Q: The target is a luciferase-like domain-containing protein, with this sequence: MNTEKISFGVNLSVDDYGDCGKFASVAEDLGFDRVCTGEHVMDGNPPRPTIMTIPAMAAAAGATQRIRVMTGIVIAPLYHPVMLAKLVASLDIVSNGRLDFGIGISGQRGTKVEFDALDIPVSSRGRRTDEMLELMKRLWTEDHVTHSGRYFNVEDVTLLPKPHQTPSPPIWVAGRSEAAMRRAIVHGNGWYPYLFTVRRLKATNEQIVSIANEMGKDLSGFHWGLNQPTAISLDSKAALDSAIRNVGQRYVTAERSAEDIAKALCVTGTPEECIRSIEERVETGVKEINFGFLSDTPDEMYRQMELFSEEVMPHFKHN

The starting minibinder is: GRVTKIIRDDDGPDDDESSLKRVTVTESQYENYLANGDISAWEFFSILLDLDPDLVTFGNANS

A: All structures and outcomes here are model predictions, untested by experiment.

Q: The first trial makes p.Asp10Gln and p.Pro13Tyr in a binder loop. Asp10 meets target Gly107 and forms a salt bridge with Arg125, while Pro13 only grazes target Ser123, Arg127 and Ala179. What happens?

A: The pair is predicted to strengthen binding and becomes the reference. Gln10 rests against Arg125 without the salt bridge. Tyr13 lies along target Gly126, Arg127 and Asp130, hydrogen-bonding to the last, and binder Asp15 gains a salt bridge with Arg127. The ring plausibly fills unused surface, though neither swap is isolated.

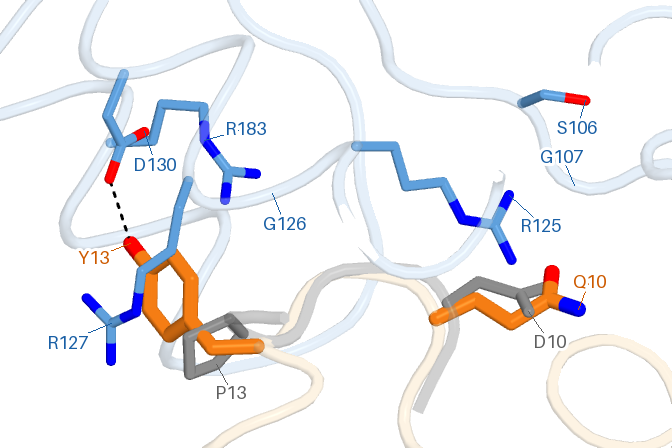
The p.Pro13Tyr and p.Asp10Gln swaps near target Arg125, Arg127 and Asp130, with old side chains gray, new ones orange and target residues blue. Only one of the repeated predictions is pictured each time, with dashes for its possible hydrogen bonds; the discussion ignores those that don't recur across predictions.

Q: What about p.Tyr13Asp, p.Gln29Met, p.Trp42Tyr and p.Asp52Val? Besides Tyr13's contacts, Gln29 touches target Thr253, Trp42 touches target Ser177, and Asp52 pairs with target Arg256.

A: Binding is predicted to weaken, so the reference stays. Met29 and Tyr42 keep their partners. Asp13 bonds to the target backbone and pairs with Arg127 but loses Asp130, and Val52 touches Arg256 with no charge to offer. Losing the ring or that salt bridge could be responsible.

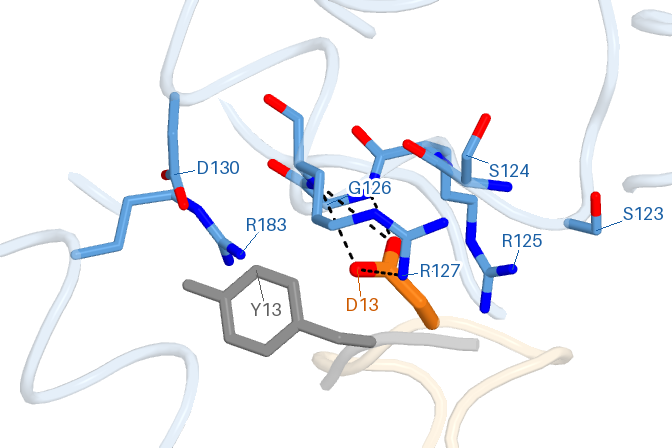
The p.Tyr13Asp swap beside target Gly126, Arg127 and Asp130.

Q: Another trial combines p.Tyr13Phe, p.Asn32Tyr, p.Leu34Ile and p.Leu51Gln. Tyr13 bonds to target Asp130 and Asn32 to target Val252's backbone. Leu34 brushes target Arg109, and Leu51 nestles against target Arg256, Ile261 and Leu265.

A: These are predicted to weaken binding greatly and are dropped. The complex cannot be modelled reliably, so there are no new contacts to read. A polar glutamine facing a greasy patch is one suspect, as are the missing hydroxyl at 13 and the bulk at 32.

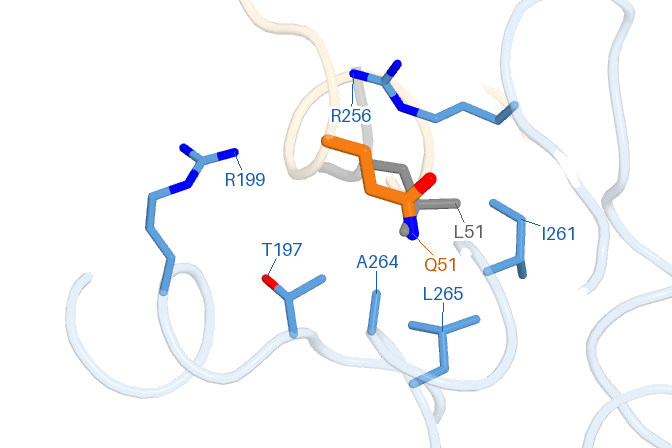
The p.Leu51Gln swap near target Arg256, Ile261 and Leu265.

Q: How do p.Ile39Val and p.Asp52Ala fare? Loop residue Ile39 leans on target Arg250 and Tyr251, with a backbone bond to Arg109, and Asp52 has its salt bridge to target Arg256.

A: The prediction is weaker binding, and neither is kept. Val39 retains only the backbone bond, Ala52 has no lasting contact, and binder Leu51 no longer rests against Arg256. Both side chains seem too short to reach their partners.

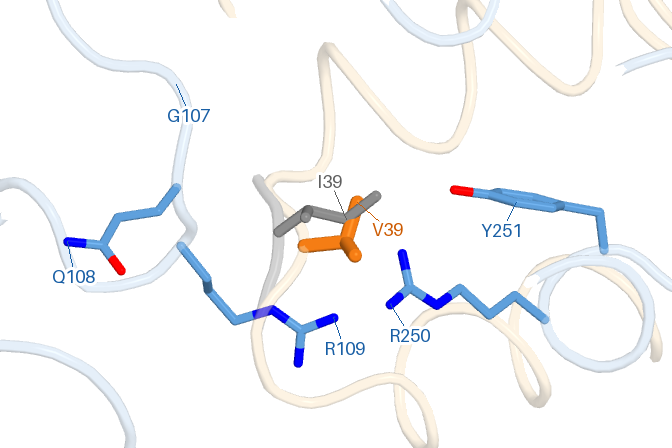
The p.Ile39Val swap near target Arg109, Arg250 and Tyr251.

Q: And p.Asn32Ser alone, in the binder's first helix, where the asparagine hydrogen-bonds to target Val252's backbone?

A: It is predicted to strengthen binding and joins the reference. Serine makes the same bond, so the contacts don't explain the gain. Perhaps a smaller side chain makes it with less strain.

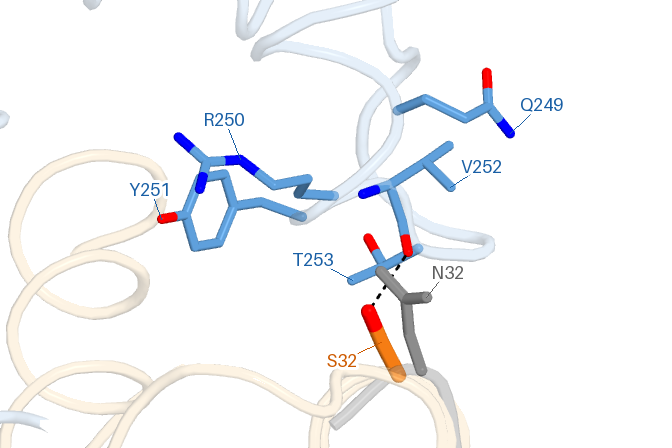
The p.Asn32Ser swap beside target Val252 and Thr253.

Q: Consider p.Gln10Arg with p.Gln29Arg. In this reference, Gln10 only skims target residues 105 to 107 and Arg125, while Gln29 touches target Thr253.

A: Predicted binding weakens sharply, and both are discarded. Arg10 bonds to the backbone of target Gly107 and Gln108 but brings its positive charge close to Arg125. Arg29 pairs with target Glu255, while binder Ser28 loses its hold on target Ala254. Repulsion and that rearrangement may outweigh the new bonds.

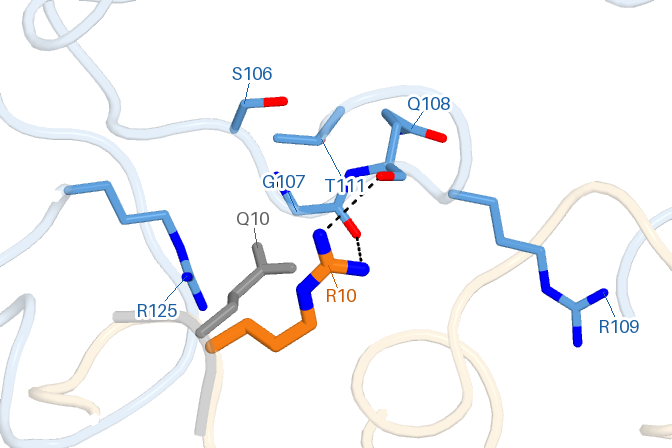
The p.Gln10Arg swap near target Gly107, Gln108 and Arg125.

Q: What of p.Ser32Val and p.Gly37Pro? Ser32 has its bond to target Val252, and loop residue Gly37 hardly reaches target Arg109.

A: Together they are predicted to weaken binding, leaving the reference unchanged. Val32 touches target Thr253 but has no hydroxyl for Val252. Pro37 gains a backbone bond to Arg109, while binder Tyr33 and Asn36 lose bonds to target Arg109 and Arg250, respectively. The loss of a polar anchor at 32 is a plausible cause.

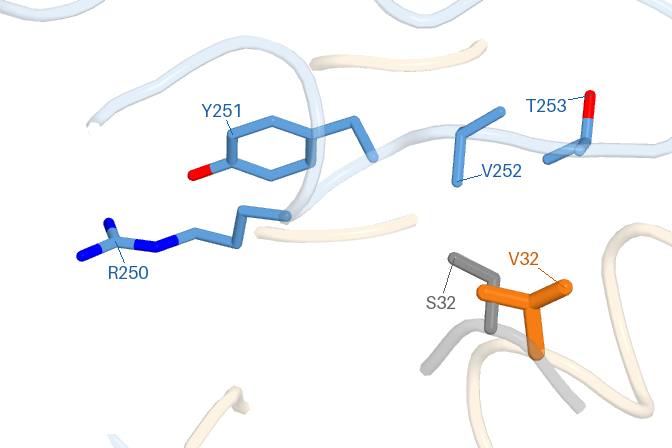
The p.Ser32Val swap beside target Val252 and Thr253.

Q: Now p.Gly37Pro comes with p.Ile39Asp. Gly37 is at the fringe of target Arg109, while Ile39 bonds to that arginine through its backbone and touches target Tyr251.

A: This combination is predicted to strengthen binding and is carried forward. Asp39 keeps those contacts, adding a salt bridge to target Arg250 and a hydrogen bond to Tyr251. Pro37 makes little contact. A carboxylate suits these partners and is the likelier contributor, though proline may help by stiffening the loop.

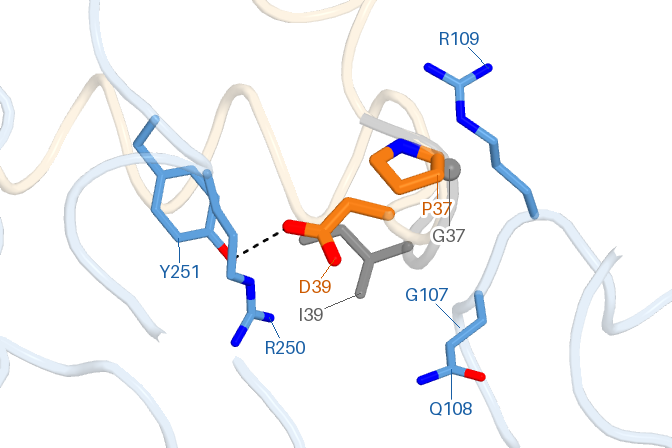
The p.Ile39Asp and p.Gly37Pro swaps near target Arg109, Arg250 and Tyr251.

Q: In the binder's second helix, Ser46 hydrogen-bonds to target Arg176 and Arg200. What does p.Ser46Asp do?

A: It is predicted to weaken binding and is set aside. Asp46 forms salt bridges with both arginines, but binder Asp9 loses its bond to target Ser177, and binder Asp11 its contacts with target Gly175 and Arg176's backbone. In this setting, the gain seems to come at the acidic loop's expense.

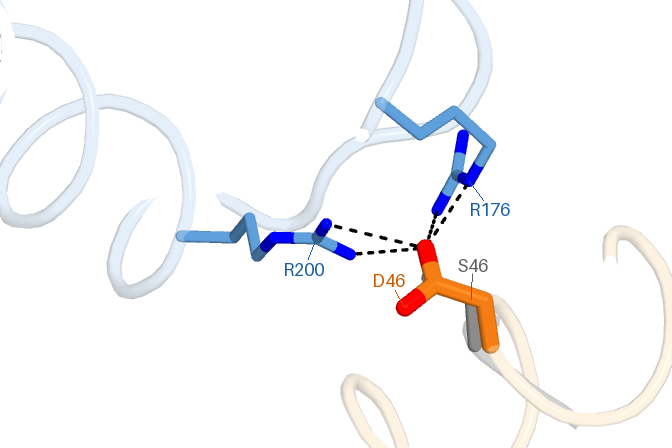
The p.Ser46Asp swap with target Arg176 and Arg200.

Q: Take p.Tyr33Leu and p.Ile47Thr, one in each binder helix. Tyr33 lies against target Arg109, and Ile47 sits among target Arg176, Leu195 and Tyr251.

A: A large weakening of binding is predicted, so the reference stands. Leu33 keeps only a backbone bond to Arg109. Thr47 bonds to Arg176 and still touches Tyr251 but loses Leu195, and binder Ser40 loses its backbone bond to target Gly107. A new hydrogen bond probably cannot replace the lost aromatic and hydrophobic contact.

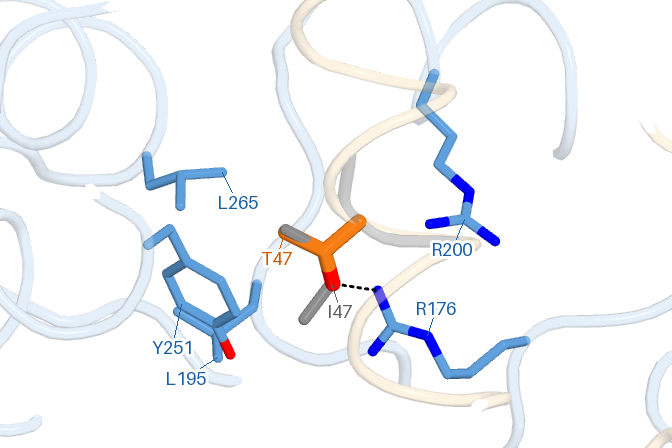
The p.Ile47Thr swap among target Arg176, Leu195 and Tyr251.

Q: And p.Asp38Trp with p.Asp39Phe? Asp38 pairs with target Arg48, while Asp39 engages target Arg250 and Tyr251.

A: They are predicted to weaken binding and are not retained. Trp38 rests on Arg48 and Phe39 on Tyr251, and the backbone bonds to target Arg109 survive. But the salt bridges and the hydrogen bond to Tyr251 vanish, suggesting that charge serves this loop better than bulk.

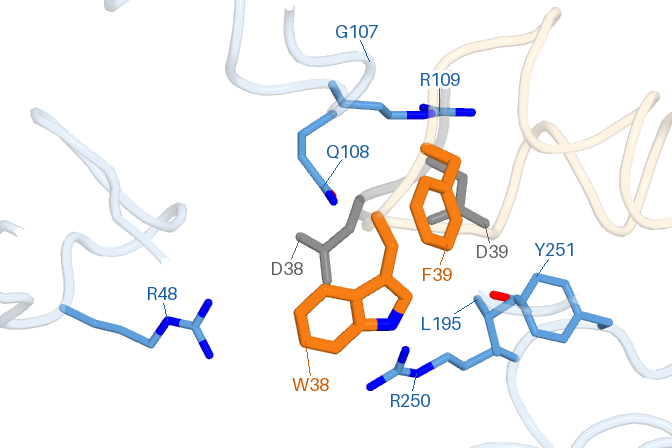
The p.Asp39Phe and p.Asp38Trp swaps near target Arg48, Arg250 and Tyr251.

Q: Suppose p.Tyr13Asp accompanies p.Asp39Val. Tyr13 spans target Gly126, Arg127 and Asp130, and Asp39 holds target Arg250 and Tyr251.

A: Binding is predicted to be much weaker, and the reference holds. Asp13 again pairs with Arg127, while binder Asp15 loses its salt bridge to target Arg150. Val39 touches Arg250 but loses the salt bridge and Tyr251, and binder Ser40's backbone bond to target Gly107 breaks. Disturbing two separate patches may explain the size of the drop.

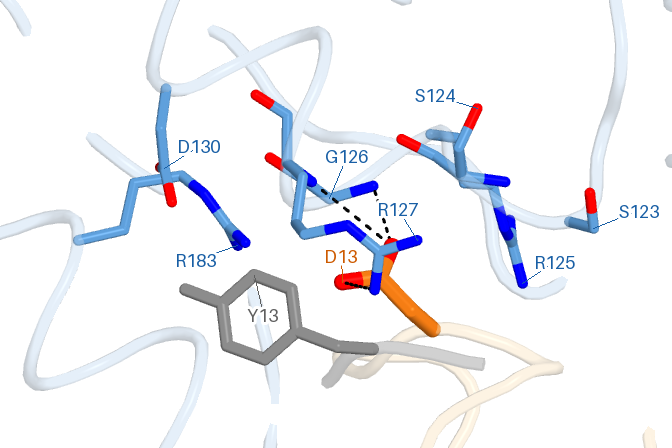
The p.Tyr13Asp swap near target Ser124, Arg127 and Asp130.

Q: How about p.Tyr13Thr and p.Leu49Asp? Tyr13 covers that same stretch of target helix, whereas Leu49, in the binder's second helix, just brushes target Arg199.

A: The pair is predicted to weaken binding and is left behind. Thr13 makes only a backbone bond to target Arg127, and Asp49 remains marginal. Binder Asp11 shifts toward target Ile105 and Arg183, and binder Asp9 lets go of target Ser177. Threonine is probably too small to replace the ring.

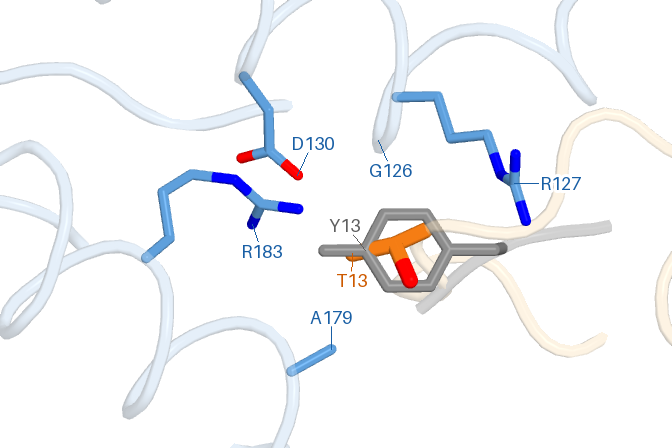
The p.Tyr13Thr swap near target Gly126, Arg127 and Asp130.

Q: A trial groups p.Lys5Val, p.Glu17Pro, p.Ser46Asp and p.Leu49Ala. Lys5, in a strand, and Glu17, in a loop, have no stable target contact. Ser46 bonds to target Arg176 and Arg200, and Leu49 grazes target Arg199.

A: The set is predicted to strengthen binding and becomes the reference. Asp46 again pairs with both arginines, this time without the losses at binder Asp9 and Asp11. Val5, Pro17 and Ala49 make no persistent target contact. Since p.Ser46Asp alone was unfavorable, its companions evidently matter, perhaps by steadying the binder's fold, but the contacts don't show how.

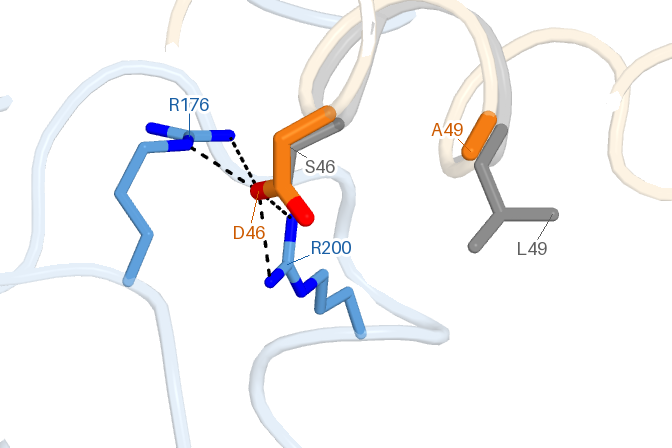
The p.Ser46Asp and p.Leu49Ala swaps, with target Arg176 and Arg200.

Q: What happens with p.Gln10Gly and p.Asp15Asn? Gln10 now touches and hydrogen-bonds to target Arg125, and Asp15 forms salt bridges with target Arg127 and Arg150.

A: Weaker binding is predicted, and neither is adopted. Gly10 offers Arg125 only a backbone bond, and Asn15 keeps just a hydrogen bond to Arg127. Lost charge pairing and a floppier loop could each contribute.

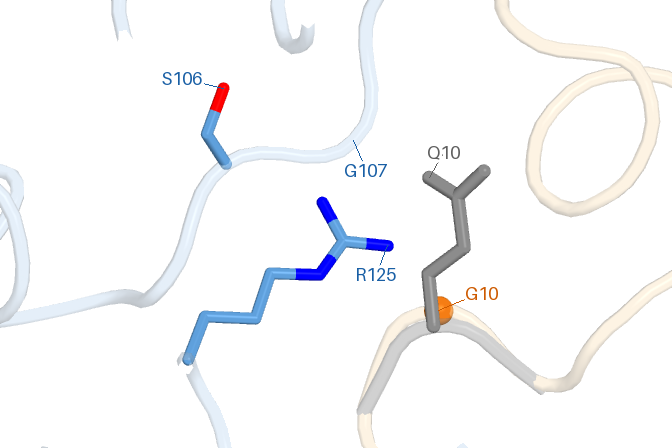
The p.Gln10Gly swap near target Ser106, Gly107 and Arg125.

Q: Which design comes out best overall?

A: The reference from trial 14, predicted to bind far more strongly than the start. It carries p.Lys5Val, p.Asp10Gln, p.Pro13Tyr, p.Glu17Pro, p.Asn32Ser, p.Gly37Pro, p.Ile39Asp, p.Ser46Asp and p.Leu49Ala.

Its sequence is: GRVTVIIRDQDGYDDDPSSLKRVTVTESQYESYLANPDDSAWEFFDILADLDPDLVTFGNANS

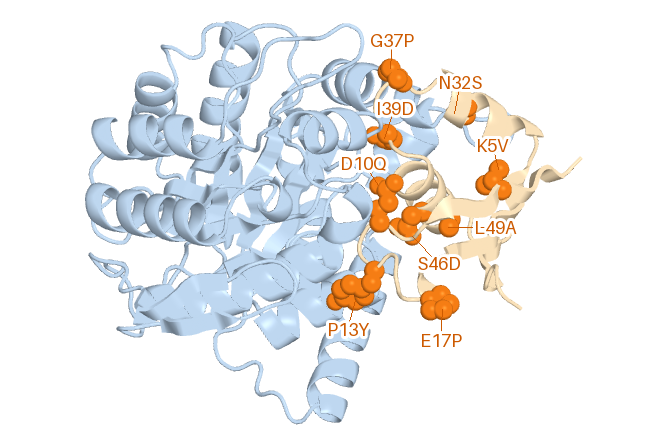
The whole final complex, with the target pale blue, the binder pale orange and side chains that differ from the start as orange spheres.

Q: What does this target want from a binder?

A: The predictions favor well-placed acids against its arginine-rich surface: binder Asp15 for target Arg127 and Arg150, Asp38 for Arg48, Asp39 for Arg250, and Asp52 for Arg256. Binder Asp11 and Asp50, never varied, anchor near target Ser177 and Thr197. An acid at binder position 46 is favored only alongside other swaps.

Elsewhere in the binder, they favor tyrosine at 13 to reach target Asp130, tyrosine at 33 against target Arg109, neutral glutamine at 10, and a small hydrogen-bond donor at 32. Hydrophobic Ile47 and Leu51 cover the patches around target Leu195 and Leu265. Most of these preferences are inferred from grouped swaps.

The predictions argue against placing positive charge beside target Arg125, shrinking Tyr13, making the hydrophobic anchors polar, or trading paired acids for neutral side chains. They also caution against adding a salt bridge that displaces existing contacts.